# Shaping a minibinder against a DUF7344 protein

The surface this binder covers is a helical patch on a DUF7344 domain-containing protein from Halobaculum. Valine, proline and leucine give it a nonpolar centre, bordered by histidines, arginines and aspartates. The binder is an 81-residue minibinder that lays its second helix across this patch.

Target sequence: MPADDVLRGPSDQSESLEEPIGRYPSTASLPEDDRHRVLASERRRHVLAIASARPAPIPLEALAAAVVAREDADPADDETRERAVISLHHVHLPLLDDHGVVEYDPNERELLA

Starting binder: SRRSVEYVFREFNKEAPLEAPDEILDYFVVFLRRADERTRRIIRGFSEEDHEALIDLIVKEYPDADKDDLRRTQRRVMASQ

The predicted pose of the binder on its target:
């Protein structure tokens, strides 16, 4: 079948990967400035996508591997995964938890919601 | 005071991951909101010079951090307290 849409523009649906409320519904109740900060990090966006797709609890190590894979890095590489574990534990999960977007248990190292 | 600024910086740097320099701004938000009561009390007493000195120490340790972004973040988080 020949493509009969050769004359269509490059894309009518711009790659709006950060459409805020529709893609990340857990951020819907946030004030606009808070939602912008929460969604500014690619890593945090991956966390939200994983949290919506998998049942809780999600152990930190499993979350880190899933995030690394979504960033097109090798989740089997110990150094890459360990850096993700550190960043998620100290920065991203506390930030998301502070805004009420997720529930993170830092003692058990598990994402609960 | 200089001693108070250095205390707060030590608390900040104690948990900042060495392998995440591009996340320092986000970590600063987390730190300002989650610091223990003693640290928060000291920060509440900071003069403008003390706030600037803390930011100077952060940028000295993490040169990739943008000083203007740190200033804006500090003002925003402290105003929301």
């Amino acid at each position: 079948m020949p493509a009969d849409d050769v004359l269509r523009g490059p894309s009518d649906q711009s790659e709006s990967l950060e459409e805020p409320i529709g893609r990340y519904p857990s951020t819907a109740s946030l004030p606009e400035d808070d939602r912008h900060r929460v969604l500014a990090s690619e890593r945090r966006r991956h966390v939200l996508a994983i949290a919506s797709a998998r049942p809780a609890p999600i152990p930190l190590e499993a979350l880190a591997a899933a995030v690394v894979a979504r960033e097109d890095a090798d989740p089997a590489d110990d150094e890459t995964r360990e850096r993700a574990v550190i960043s998620l534990h100290h920065v991203h999960l506390p930030l998301l938890d502070d805004h009420g977007v997720v529930e993170y248990d830092p003692n058990e190292r598990e994402l609960l919601a | 005071s200089r001693r108070s600024v250095e205390y707060v910086f030590r608390e900040f740097n104690k948990e900042a991951p060495l392998e995440a320099p591009d996340e320092i701004l986000d970590y600063f938000v987390v730190f300002l909101r989650r610091a223990d009561e003693r640290t928060r009390r000291i920060i509440r007493g900071f003069s403008e010079e003390d706030h600037e000195a803390l930011i100077d120490l952060i940028v000295k340790e993490y040169p990739d951090a943008d000083k203007d972004d740190l200033r804006r973040t500090q003002r925003r988080v402290m105003a929301s307290q």

Every structure here is predicted, and every binding outcome is computed rather than measured. Each variant is built on, and compared with, the best design so far, called the working design.

## Helix 2 across the patch

With R33S, in helix 2, the binder's predicted association with the target deteriorates. The binder's Arg33 hydrogen-bonds to target His99, whereas Ser33 rests against target Ile86 in a different binding pose. Serine is probably too short to reach the edge of the patch as arginine does. Arg33 stays.

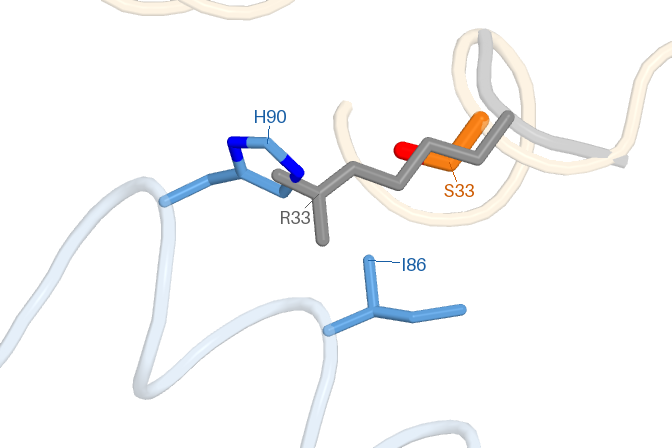
R33S with target Ile86 and His90, the old binder laid onto the new pose; in close-ups the old side chain is gray, the new one orange and target residues blue. Throughout, dashed lines are the polar contacts of just the one model drawn; some don't hold up in repeat predictions, and the text doesn't count them.

Incorporating E23Y and D26E is predicted to reduce affinity sharply. In the working design, Glu23 hydrogen-bonds to target Ser87 and His92, while Asp26 forms a salt bridge with target Arg44 and lies against Leu95. The variant has no reliable placement. A bulky ring or a longer acid could upset these polar contacts, but their effects cannot be separated, and neither is kept.

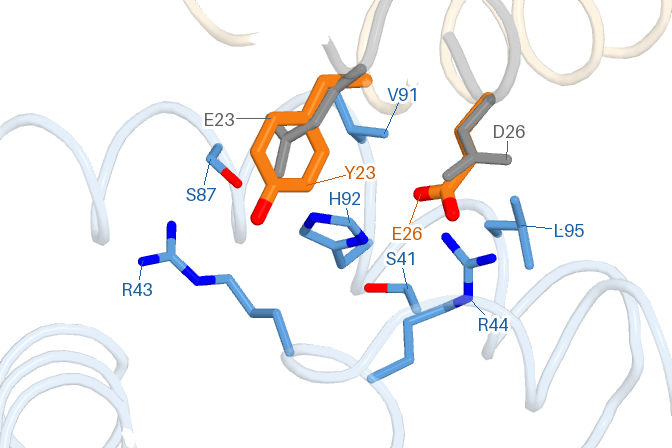
E23Y and D26E laid onto the earlier pose, with target residues including Arg44, Ser87, His92 and Leu95.

With E23W and R76K in place, the target is expected to be engaged far worse than by the working design. Tryptophan removes the hydrogen-bonding carboxylate of binder Glu23. In helix 5, lysine replaces an arginine that pairs with target Asp34 and leans on target Arg37 despite their like charges. No convincing complex emerges, and both replacements are dropped.

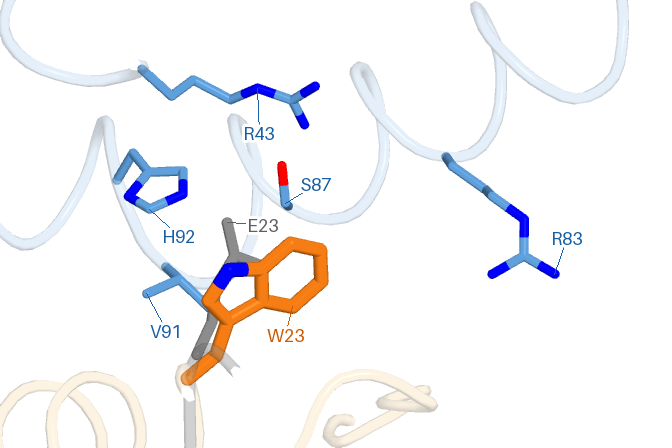
E23W with target Arg43, Arg83, Ser87, Val91 and His92.

With Y27F, the modelled association deteriorates greatly. Binder Tyr27 sits against target Val91, but the variant adopts another pose, in which Phe27 has no lasting contact with the target. Only a hydroxyl is removed, and the contacts do not explain why it matters so much. Tyr27 is retained.

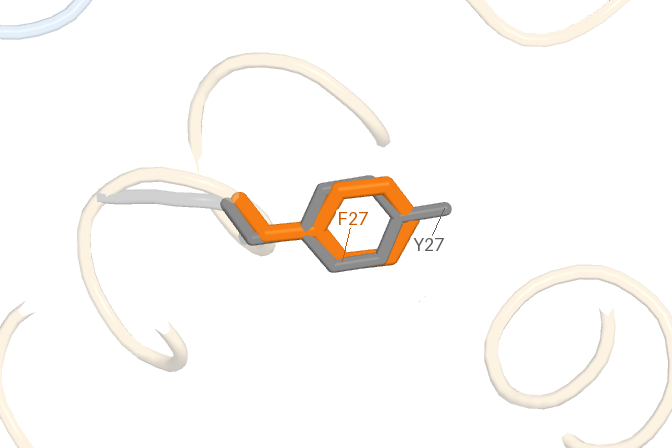
Y27F, the old binder laid onto the new pose, with no target residue near enough to draw.

Incorporating V30M is expected to lower affinity substantially. Binder Val30 meets target Pro94 and Leu95 in the nonpolar centre. Methionine keeps both contacts and adds target Asp98, but binder Arg76 loses its salt bridge to target Asp34. The longer side chain may disturb how the rest of the binder sits, so an added contact need not be a gain. Val30 stays.

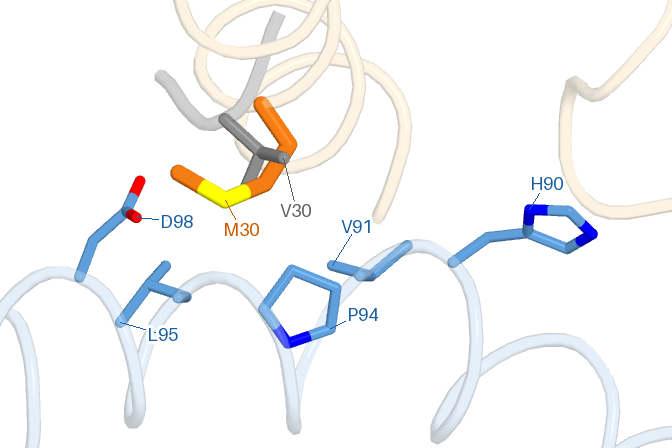
V30M with target His90, Val91, Pro94, Leu95 and Asp98.

With L25K and R34P, both in helix 2, predicted engagement is far poorer than with the working design. Binder Leu25 has no consistent target contact, whereas Arg34 lies against target Pro94 and forms salt bridges with Asp97 and Asp98. Proline removes that positive charge and tends to break helices, which may be why the variant cannot be placed reliably, although Lys25 could contribute. Neither is carried forward.

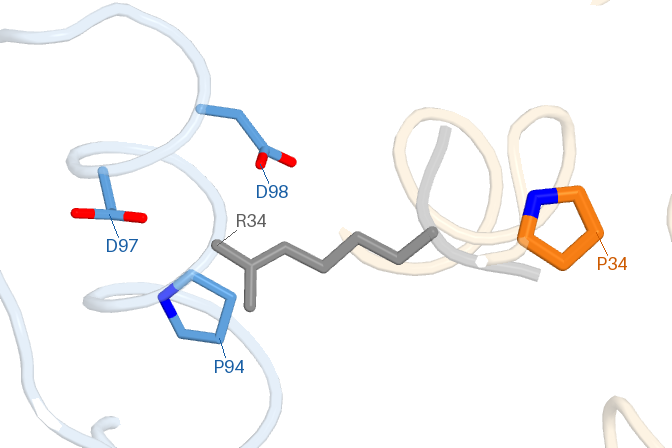
R34P laid onto the earlier pose, with target Pro94, Asp97 and Asp98.

With V29W, also in helix 2, the computed association improves. Binder Val29 only grazes target Arg37, while tryptophan spreads its large ring against target Arg37, Leu95, Asp98 and His99. Nearby, binder Val30 gains contact with target Val91, and binder Arg33 gains packing and a salt bridge with target Asp98. The ring plausibly covers surface that valine cannot reach. This variant becomes the working design.

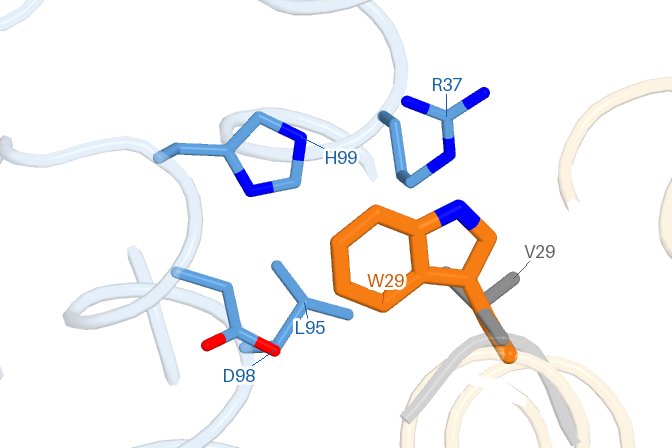
V29W with target Arg37, Leu95, Asp98 and His99.

## Helix 1 and the middle of the interface

Incorporating E15L and V30K is predicted to weaken binding greatly. Glu15, in binder helix 1, merely brushes target His90, while binder Val30 now nestles against target Val91, Pro94 and Leu95. The variant finds no dependable pose. Burying a lysine among nonpolar groups is a likely cause, though the pair does not isolate it. Both replacements are set aside.

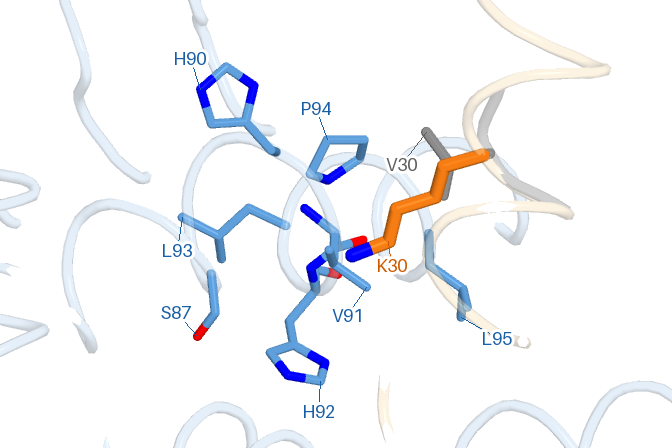
V30K laid onto the earlier pose, with target residues including Val91, Pro94 and Leu95.

With E15I in place, the target is predicted to be engaged about as well as by the working design. Isoleucine makes fuller contact with target His90 than glutamate does, but binder Arg76 loses its packing and salt bridge with target Asp33. Gain and loss may cancel, and Glu15 remains.

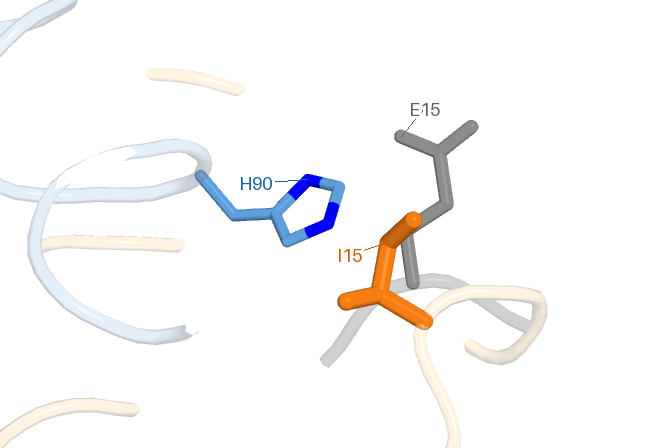
E15I with target His90.

With P17L and D26Y, the modelled association deteriorates severely. Pro17, in binder helix 1, touches target Val91 in the working design, and binder Asp26 pairs with target Arg44. Tyrosine cannot form that salt bridge, and leucine lifts proline's constraint on the backbone. Either might account for the lack of a reliable pose, and neither is kept.

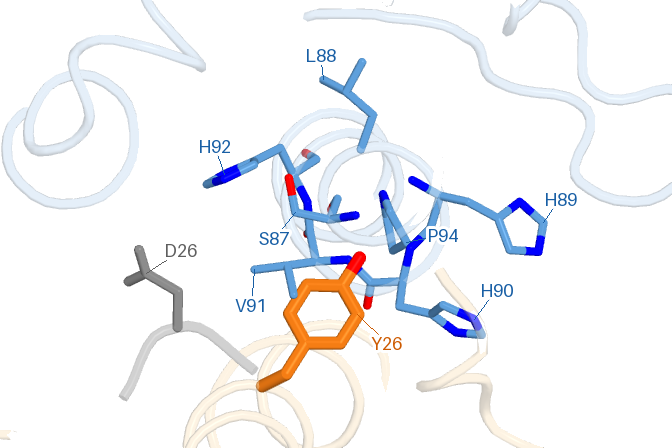
D26Y laid onto the earlier pose, with target residues including Ser87, His90, Val91 and Pro94.

Incorporating E23K is expected to reduce affinity steeply. Binder Glu23 can accept hydrogen bonds from target Ser87 and His92, whereas lysine is a donor of opposite charge, and the variant has no trustworthy placement. This single replacement suggests that the site needs a carboxylate, in keeping with the tyrosine and tryptophan variants. Glu23 stays.

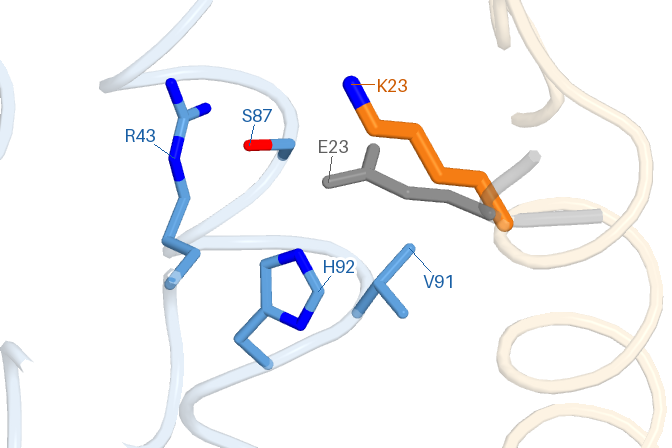
E23K with target Arg43, Ser87, Val91 and His92.

## The target's acidic edge

With E15N and R33H in place, computed engagement of the target is worse than by the working design. Binder Asn15 skims target His90 just as glutamate does. Binder His33, however, hardly reaches target Asp98, with which arginine both packs and forms a salt bridge. The contacts point to position 33, without proving it responsible. The pair is dropped.

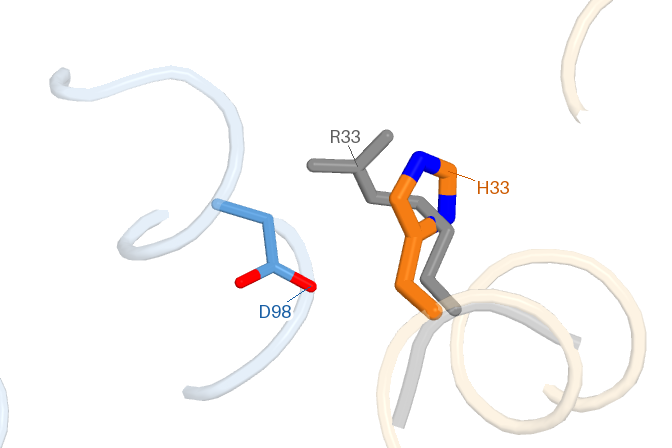
R33H with target Asp98.

With R33N, the predicted association weakens. Asparagine is short and neutral, and it makes only glancing contact with target Asp98. Binder Arg34 gains packing against that aspartate, but this apparently does not make up for the lost reach and charge. The working design is unchanged.

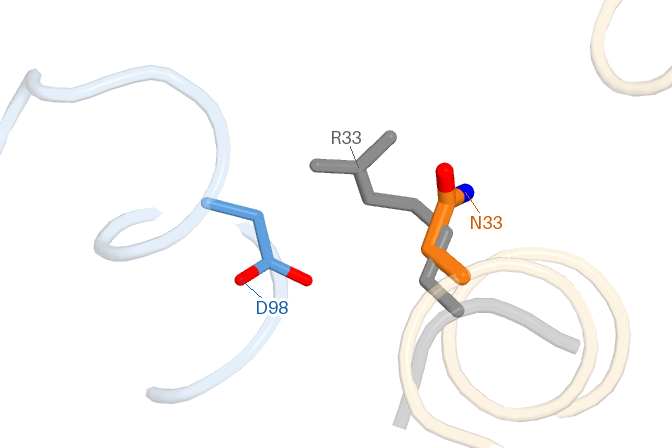
R33N with target Asp98.

Incorporating R33E is predicted to cut affinity by a wide margin. The binder now presents a negative charge where arginine pairs with target Asp98, and no pose can be assigned with confidence. Repulsion would explain why glutamate fares worse than neutral asparagine. Arg33 is retained.

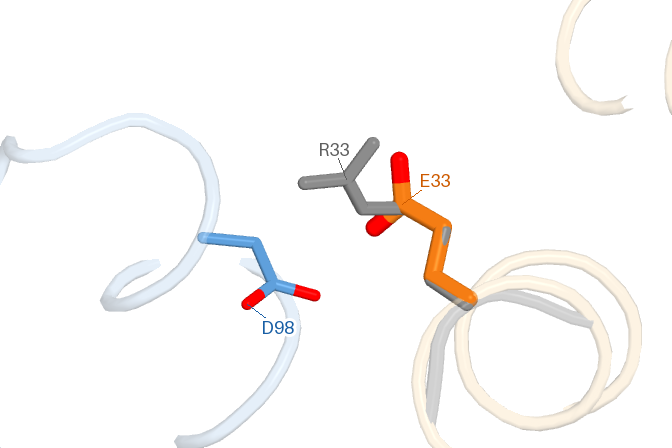
R33E laid onto the earlier pose, with target Asp98.

## The loop and its neighbouring helix

With E19D and E23D in place, the target is expected to be engaged less well than by the working design. Both replacements keep the charge and shorten the side chain by one carbon. In the binder's loop before helix 2, Asp19 preserves the salt bridge to target Arg83 and adds packing against it. Binder Asp23 loses the hydrogen bonds to target Ser87 and His92, suggesting that length matters there as well as charge. Neither is adopted.

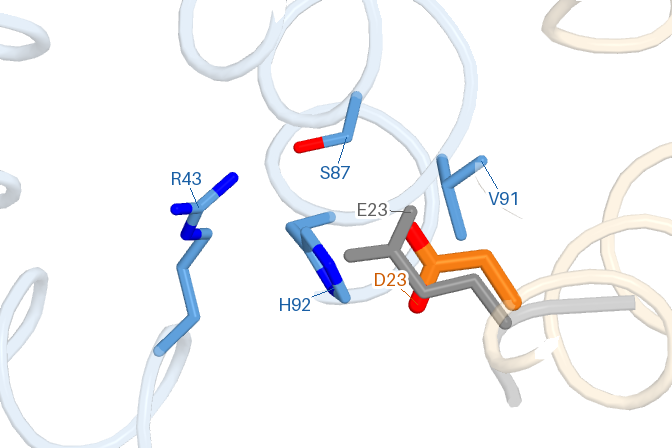
E23D with target Arg43, Ser87, Val91 and His92.

With E19L and W29E, the predicted association improves greatly. Binder position 19 trades its salt bridge with target Arg83 for nonpolar contact with target Val91. Binder Glu29 gives up tryptophan's broad packing and only brushes target Leu95 and His99. Elsewhere, binder Arg76 shifts its packing from target Asp33 to Arg37. Binder Glu23 loses packing against target His92, and binder Arg33 loses its salt bridge to target Asp98.

Leucine may usefully extend the nonpolar centre, but neither replacement is tried alone, and the contacts do not fully explain so large a gain. Both are carried forward.

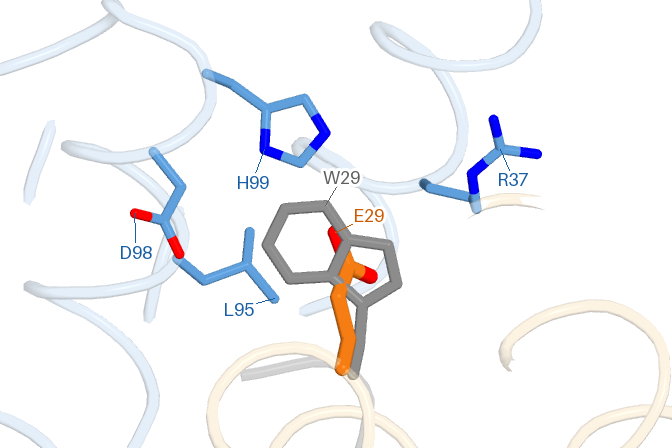
W29E with target Arg37, Leu95, Asp98 and His99.

## The interface as a whole

The best design overall differs from the start by E19L and V29E. It is predicted to bind far better than the starting binder, and its interface is modelled with confidence.

Final binder: SRRSVEYVFREFNKEAPLLAPDEILDYFEVFLRRADERTRRIIRGFSEEDHEALIDLIVKEYPDADKDDLRRTQRRVMASQ

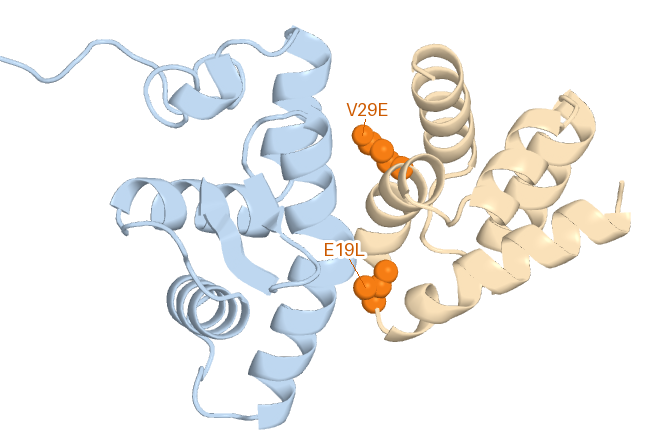
The whole final complex, with the target pale blue, the binder pale orange and side chains that differ from the start as orange spheres.

The predictions favor a binder that covers the target's nonpolar centre closely. Binder Val30 meets target Val91, Pro94 and Leu95, with binder Tyr27 and Leu19 also against Val91, and binder Leu18 against target Ile86. Around this centre they favor matched polar groups: a full-length glutamate at binder position 23 for target Ser87 and His92, aspartate at 26 for target Arg44, and arginines at 33 and 34 along the edge formed by target Asp97 and Asp98. The evidence for positions 19, 26 and 34, as for binder Arg76 beside target Arg37, rests only on contacts and paired replacements.

There is more latitude at binder position 15, where glutamate and isoleucine fare alike, and at 29, where tryptophan outperforms valine but the best design has glutamate alongside Leu19. The predictions disfavor shortening or reversing the charge of the side chains at 23 and 33, placing a long or charged one at 30, and removing the hydroxyl of Tyr27.